This site on MutT, a Streptomyces protein annotated as a DNA mismatch repair protein, posed a problem of mixed chemistry. Its strands and a short stretch of helix presented mostly nonpolar side chains, interspersed with hydroxyl groups and with charges of both signs. A binder had to cover the greasy surface without stranding polar groups, which give up favorable interactions with water when buried.

The target sequence was: MSRPRIRVAAYVIRRREGAELLVFDHVGMADAGTQVPAGGVEPDEELSRAVLREVAEETGLLTAGVVRPVAVDERPHPRTRQPRTTTFFLLRAPEDTPDAWVHRVRGDGEDAGLTFACRFEALPLRRPLADAQDAWLGNLEL

The starting binder was a nanobody with the sequence: QVQLQESGGGLVQPGGSLRLSCAASGTISDESFLGWYRQAPGKERELVASIYGLGYPLYAESVEGRFTISRDNVKNTLYLQMNSLKPEDTAMYYCRDISTGSWGQGTQVTVSS

Folding the sequences together gives this model.
């Protein structure tokens, strides 16, 4: 059996009146669906560093802090069926983080050069996320 | 490369207890993410319990309240205490370094009268 790709995903939470989740949409690609920051772990990279790097690259947010993992997801890639192990982390963002912004994705990954519309969405979500990324929100201890 | 070696499996009656150990040959950092998986015949390997750093255990719903994961960083050892064992806990149990994807060789647990 092929070795699974090791990945991370971020539940970045800002707390104001209630808990809000950082999500993004692809500008110009509505069919991609709403997502949380996620991506592959690089060789010799700690998972906590990988999740911070993905948040920074995909959203530009540098002020979130890692709290803890909340789930390990073994579901394969929905289209390619590539085996994956994705660790979902709880991160906290400052209350004064902007409510919404547009970010041009950095780095040299698959999403480099794309534009993401980032925002905080109140929990509970009204719509599901792409790739069932909302599957583990119930594990948050808010 | 960290190598992982499980031990402590065996045959036990329903309601019994076992403690699994996983010895690591390399250094386990305070940011390591380690876990126990199991695979019953004809089923996919599933996560049973995991522990991040020095705390934050996660458990599969089927074992919560019965199993306890822990680690000893001085001995570079991960443990799984399994209480109130049921026949459906019968499986090969694997230690895994989730951060790297590395697997141990497995230890068999059989719960049968």
């Amino acid at each position: 059996m092929s070795r699974p790709r090791i990945r991370v995903a971020a539940y970045v939470i800002r707390r104001r009146e209630g808990a809000e989740l950082l999500v993004f949409d692809h500008v110009g690609m509505a069919d991609a669906g709403t997502q949380v920051p996620a991506g592959g772990v690089e060789p010799d990279e700690e998972l906590s560093r990988a999740v911070l790097r993905e948040v920074a690259e995909e959203t530009g947010l540098l002020t979130a802090g890692v709290v803890r993992p909340v789930a390990v997801d073994e579901r394969p890639h929905p289209r390619t069926r590539q085996p994956r192990t994705t660790t979902f982390f709880l991160l906290r963002a400052p209350e004064d983080t902007p409510d919404a912004w547009v970010h041009r994705v950095r780095g040299d990954g698959e999403d480099a050069g794309l534009t993401f519309a980032c925002r905080f969405e109140a929990l509970p979500l009204r719509r599901p996320l792409a790739d069932a990324q909302d599957a583990w929100l119930g594990n948050l201890e808010l | 490369q960290v190598q992982l070696q499980e031990s402590g499996g065996g045959l036990v009656q329903p309601g019994g207890s076992l403690r699994l150990s996983c010895a690591a040959s390399g250094t386990i950092s305070d940011e390591s993410f380690l876990g126990w998986y199991r695979q019953a015949p004809g089923k996919e390997r599933e996560l049973v319990a995991s522990i991040y750093g020095l705390g934050y255990p996660l458990y599969a719903e089927s074992v919560e309240g019965r199993f306890t994961i822990s680690r000893d960083n001085v001995k570079n050892t991960l443990y799984l205490q399994m209480n109130s064992l049921k026949p459906e806990d019968t499986a090969m149990y694997y230690c895994r370094d989730i951060s790297t994807g590395s697997w141990g060789q497995g230890t068999q647990v059989t719960v049968s009268s």

Residues are numbered sequentially along each chain, not by an antibody convention. All structures and changes in binding described here were predicted by computation, and none was confirmed by measurement.

At the start, the nanobody's binding loops (CDR1, CDR2 and CDR3) shared the interface with its framework. Binder Tyr37 hydrogen-bonded to target Glu74, while binder Arg96 formed a salt bridge with that glutamate and a hydrogen bond to target Thr85. Binder Leu47 rested on target Val72; the target has its own Leu47, which is the one meant from here on. Each variant carried one swap in the binder and was compared with the parent sequence, the best design up to that point.

## Phe33→Ile

Phe33, in CDR1, lay against a largely nonpolar patch formed by the target's Leu47, Pro69, Val72 and Thr87. With Phe33→Ile, predicted binding stayed about where it was, and the parent sequence was retained.

Isoleucine kept all of these partners except Val72, and binder Ser29 picked up a hydrogen bond to target Glu46. A smaller aliphatic group apparently covered the patch about as usefully as the phenyl ring.

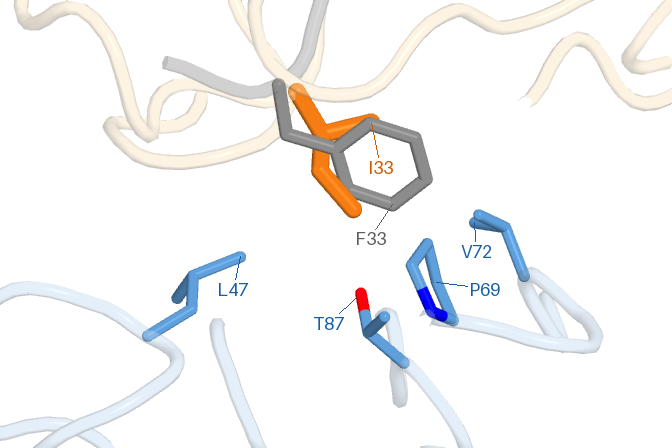
Phe33→Ile beside target Leu47, Pro69, Val72 and Thr87, with the old side chain in gray, the new one in orange and the target's residues in blue. In every panel, a dashed line is a polar contact in that particular model; the description keeps to bonds found in a majority of the models.

## Gly101→Asp

Gly101, in CDR3, had no side chain and only grazed target Ile6. The Gly101→Asp variant was predicted to bind more tightly and became the parent sequence.

Aspartate formed a salt bridge with target Arg3 and packed against Pro4 and Ile6. Elsewhere, binder Ser29 gained a hydrogen bond to target Glu46, while binder Ile98 eased off target Val72. Giving the arginine an oppositely charged partner was the likeliest source of the gain.

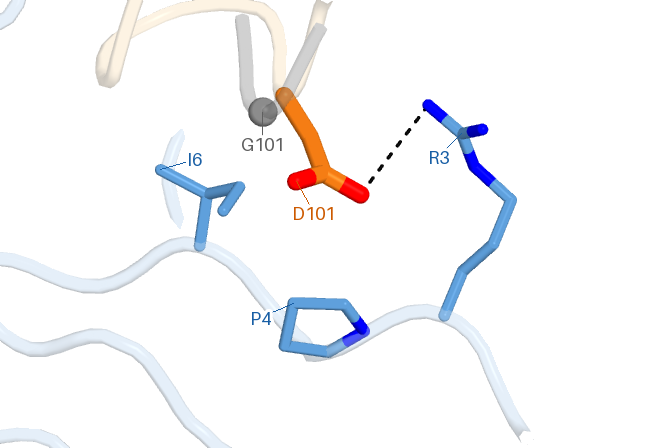
Gly101→Asp with target Arg3, Pro4 and Ile6.

## Tyr56→Asp

Tyr56, in CDR2, rested against target Arg68. The binder bearing Tyr56→Asp fell far below the parent sequence in predicted binding and was dropped.

Despite the nearby positive charge, aspartate made no lasting contact with the target. Binder Ser29 also lost its hydrogen bond to target Glu46, against which binder Glu31 now packed. An aromatic ring can lie along an arginine side chain, and the short carboxylate probably could not replace that surface. Opposite charges need suitable reach and geometry to pair.

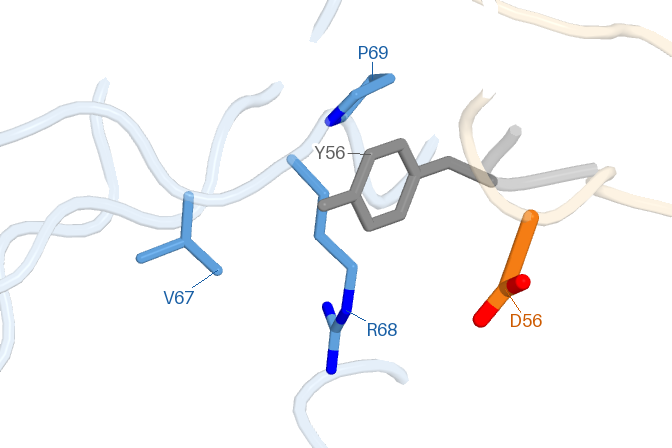
Tyr56→Asp with target Val67, Arg68 and Pro69.

## Tyr52→Met

Tyr52, also in CDR2, packed against target Pro69 and Phe89. Tyr52→Met made little difference to predicted complex formation and was not adopted.

Methionine kept both contacts and reached target Leu47. Binder Tyr56 and Leu58 settled onto target Pro69, but binder Glu31 lost its hydrogen bond to target Ser48. The flexible nonpolar chain seemed an adequate substitute for the ring, with gains and losses roughly cancelling.

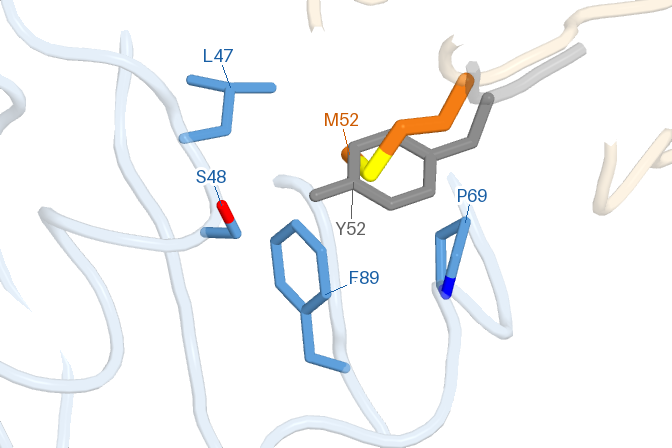
Tyr52→Met with target Leu47, Ser48, Pro69 and Phe89.

## Ile98→Thr

In the parent sequence, CDR3 residue Ile98 only brushed the target's Ile6, Val72, Thr85 and Thr87. Once the binder acquired Ile98→Thr, the complex was predicted to be far less stable, and the swap was discarded.

No reliable binding arrangement emerged, so the new contacts could not be read. The light contacts of isoleucine did not explain so large a loss. It may have filled a space between the partners or supported the loop, which the smaller, more polar threonine could not do.

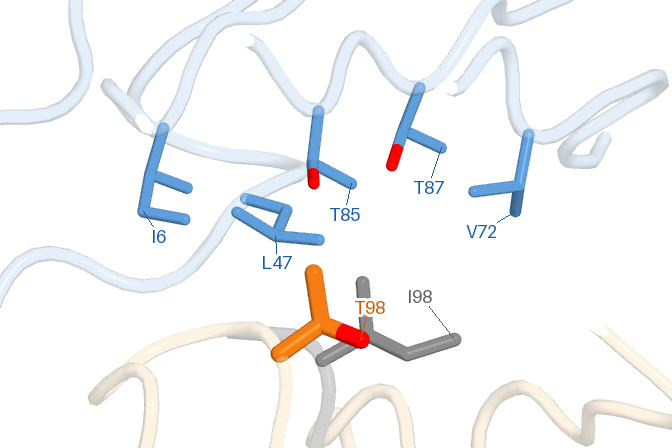
Ile98→Thr with target Ile6, Leu47, Val72, Thr85 and Thr87.

## Leu58→Phe

Leu58, in CDR2, sat against the target's strand residues Val70 and Ala71. With Leu58→Phe, predicted binding dropped sharply, so leucine stayed.

Phenylalanine made only glancing contact with Val70 and none with Ala71. Both side chains are hydrophobic, which pointed to shape as the problem: the larger, flat ring probably could not nestle against the strand as leucine had.

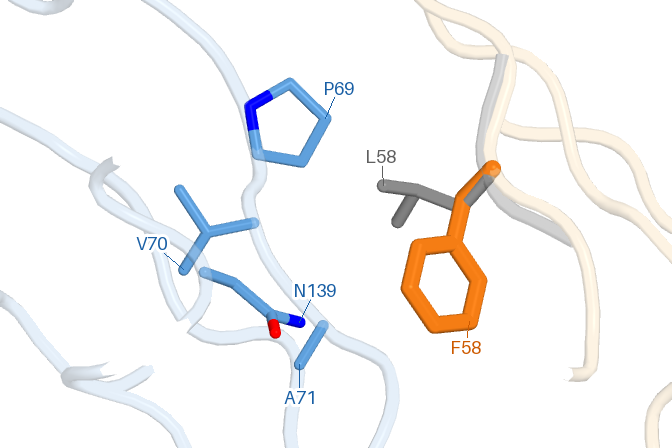
Leu58→Phe with target Pro69, Val70, Ala71 and Asn139.

## Glu31→Asn

Glu31, in CDR1, hydrogen-bonded to target Ser48 but lay near the like charge of target Glu46. The Glu31→Asn variant was predicted to bind about as tightly as the parent sequence and was not carried forward.

Asparagine packed against Glu46 and hydrogen-bonded to it, while binder Tyr52 took over the bond to Ser48. Removing the apparent repulsion brought no clear benefit, perhaps because water had screened it and the rearranged hydrogen bonds were of similar worth.

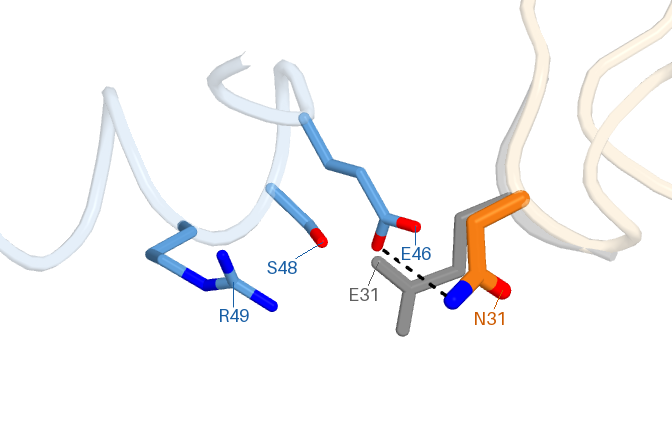
Glu31→Asn with target Glu46, Ser48 and Arg49.

## Phe33→His

Phe33 still covered the target's Leu47, Pro69, Val72 and Thr87. The binder bearing Phe33→His outperformed the parent sequence in predicted binding and replaced it.

Histidine packed against Leu47 and Thr87 and hydrogen-bonded to the latter. Binder Tyr52 gained a hydrogen bond to target Ser48, and binder Tyr56 and Leu58 moved onto target Pro69. Since the smaller isoleucine had merely matched phenylalanine, size alone seemed an unlikely explanation. A compact ring with polar nitrogens may have better suited a patch containing a threonine, while letting neighboring residues settle.

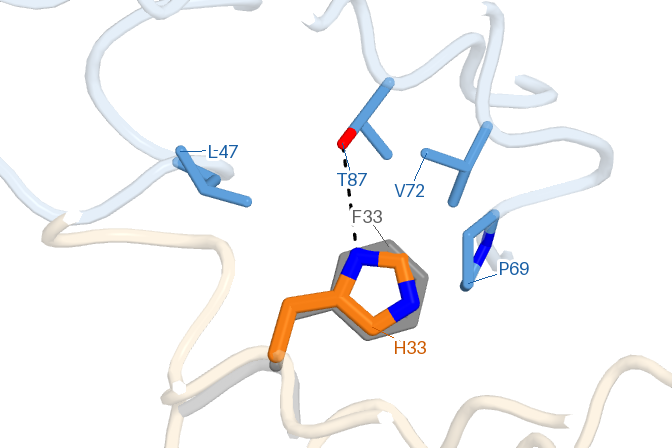
Phe33→His with target Leu47, Pro69, Val72 and Thr87.

## Asp101→Arg

Asp101 held target Arg3 through a salt bridge and a backbone hydrogen bond, and packed against Pro4 and Ile6. For predicted complex formation, Asp101→Arg meant a large loss, and aspartate was kept.

The variant had no well-defined position on the target. The swap removed the negative partner of Arg3 and put a bulky positive group in its place, so repulsion and crowding were both plausible causes.

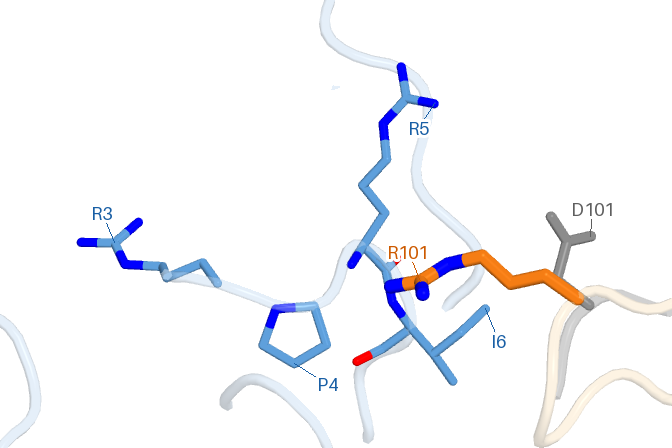
Asp101→Arg with target Arg3, Pro4, Arg5 and Ile6.

## Tyr52→Trp

By this point Tyr52 packed against the target's Leu47, Pro69 and Phe89 and hydrogen-bonded to Ser48. With Tyr52→Trp in place, the complex was predicted to be more stable, and this variant became the parent sequence.

Tryptophan gave up the hydrogen bond and the Leu47 contact but spread across Ser48, Arg68, Pro69 and Phe89. Methionine had only equalled tyrosine in an earlier parent sequence, so the advantage probably came from the broad indole ring spanning the helix and the neighboring strands.

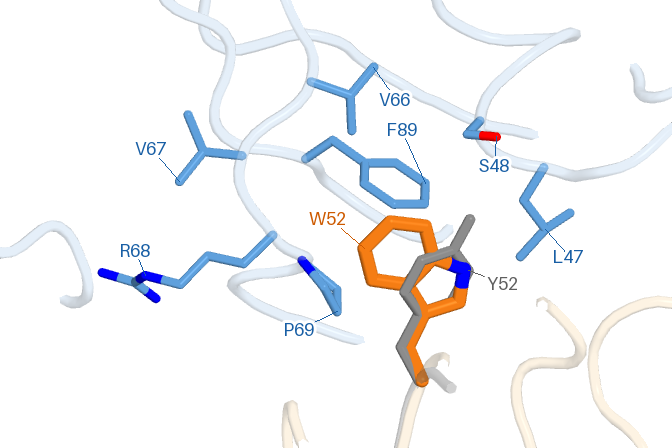
Tyr52→Trp with target Leu47, Ser48, Val66, Val67, Arg68, Pro69 and Phe89.

## Tyr56→Phe

Tyr56 continued to lean on target Arg68. After Tyr56→Phe, predicted binding was essentially unchanged, and tyrosine remained.

Phenylalanine preserved the Arg68 contact and also touched target Pro69. Set beside the aspartate variant, this suggested that the ring did the useful work and the hydroxyl was dispensable.

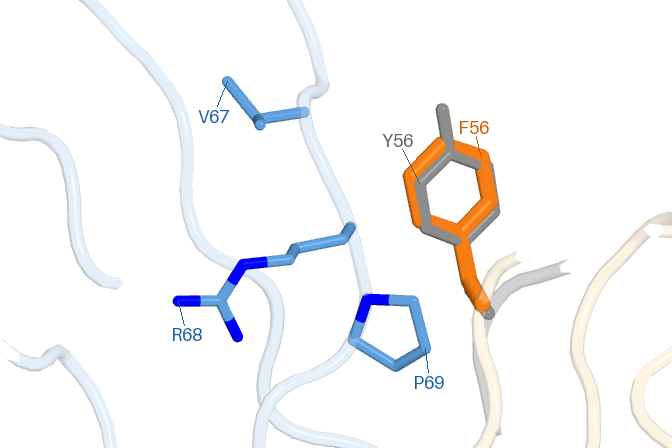
Tyr56→Phe with target Val67, Arg68 and Pro69.

## Ser29→Val

Ser29, in CDR1, hydrogen-bonded to target Glu46. The Ser29→Val variant was predicted to bind much less tightly than the parent sequence and was set aside.

Valine found no stable contact with the target. Binder Glu31 also lost its hydrogen bond to target Ser48, and binder Trp52 came away from target Arg68. Valine has no hydroxyl to offer a glutamate, but the starting design had lacked this bond too, so the branched side chain may additionally have disturbed the loop.

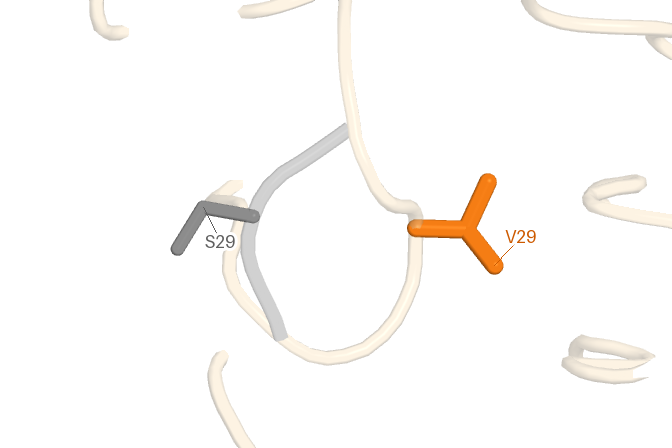
Ser29→Val, with the old binder laid onto the new pose and no target residue close enough to be drawn.

## Ser99→Ala

Ser99, in CDR3, packed against target Leu47. In the predictions, the binder bearing Ser99→Ala performed like the parent sequence, which was retained.

Alanine kept that contact, binder Ile98 also reached Leu47, and binder Glu31 no longer sat close to the charge of target Glu46. The serine hydroxyl evidently added little against this nonpolar neighbor.

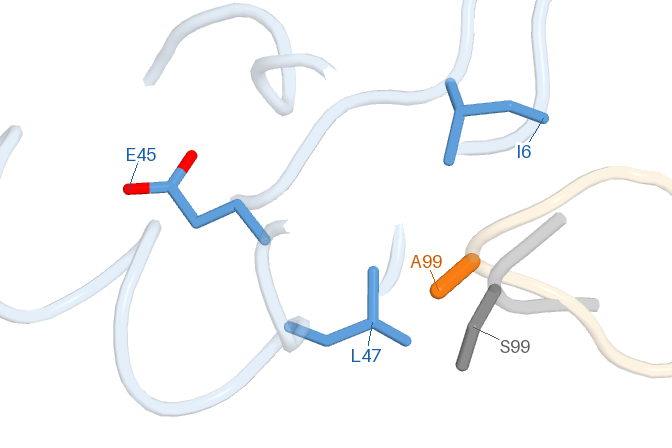
Ser99→Ala with target Ile6, Glu45 and Leu47.

## Asp101→Val

Asp101 still paired with target Arg3 and lay against Pro4 and Ile6. The predicted consequence of Asp101→Val was a loss of binding, milder than with arginine, and the swap was rejected.

Valine packed against the same target residues but made neither the salt bridge nor the backbone hydrogen bond. Packing alone therefore seemed insufficient. Negative aspartate had ranked above neutral glycine and valine, and far above positive arginine, as expected if pairing with Arg3 mattered.

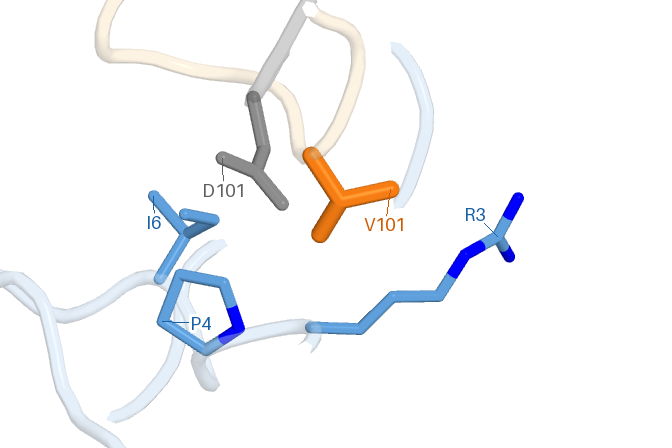
Asp101→Val with target Arg3, Pro4 and Ile6.

## Ser99→Thr

Ser99 again started out against target Leu47. With Ser99→Thr, the complex was predicted to be about as stable as before, so serine stayed.

Threonine made the same contact, and its extra methyl group found no new partner. Together with the alanine variant, this suggested a position tolerant of small side chains, with or without a hydroxyl.

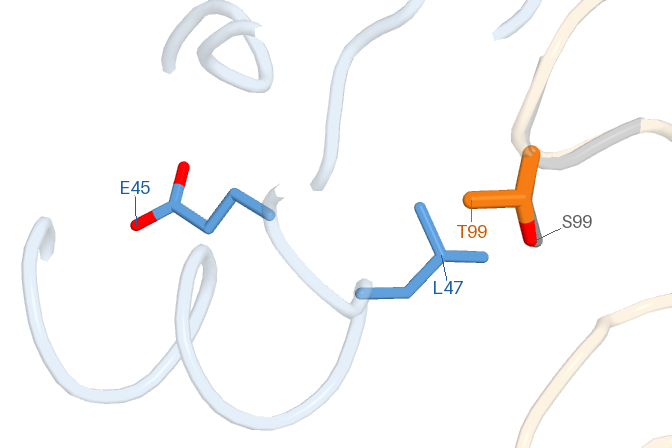
Ser99→Thr with target Glu45 and Leu47.

## The resulting design

The best design overall carried Phe33→His/Tyr52→Trp/Gly101→Asp. It was predicted to bind far better than the starting nanobody, with a confidently modelled interface.

Its sequence was: QVQLQESGGGLVQPGGSLRLSCAASGTISDESHLGWYRQAPGKERELVASIWGLGYPLYAESVEGRFTISRDNVKNTLYLQMNSLKPEDTAMYYCRDISTDSWGQGTQVTVSS

In this model, binder His33 packed against target Leu47 and Pro69. Its earlier hydrogen bond to Thr87 was absent, making that bond an uncertain explanation for the benefit of histidine.

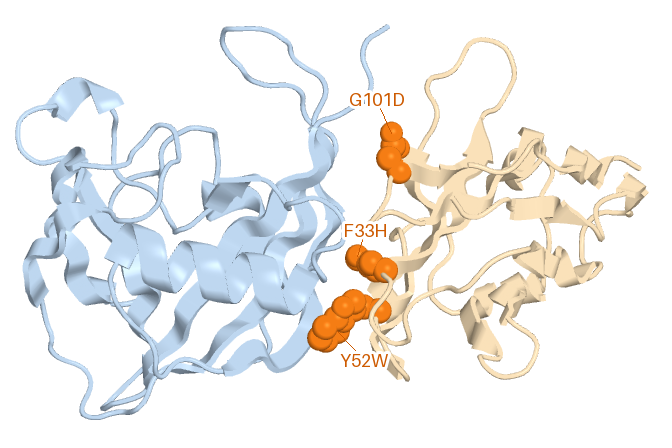
The whole final complex, with the target in pale blue, the binder in pale orange and the side chains that differ from the start as orange spheres.

## What this target wants from a binder

Over the target's nonpolar center, the predictions favored carefully matched shapes: a broad tryptophan at binder position 52 across Pro69 and Phe89, a compact histidine at 33 beside Leu47, an aromatic ring at 56 against Arg68, leucine at 58 on Val70 and Ala71, and isoleucine at 98 near Val72.

Among the polar contacts, they favored aspartate at binder position 101 for target Arg3 and serine at 29 for target Glu46. Binder Tyr37 and Arg96 engaged target Glu74 in both the starting and final designs, though neither was varied. Binder position 31 tolerated asparagine, and 99 accepted alanine or threonine.

The changes to avoid, according to the predictions, were a positive or purely nonpolar side chain at binder position 101, a short acid in place of the ring at 56, a bulky ring at 58, threonine at 98 and valine at 29.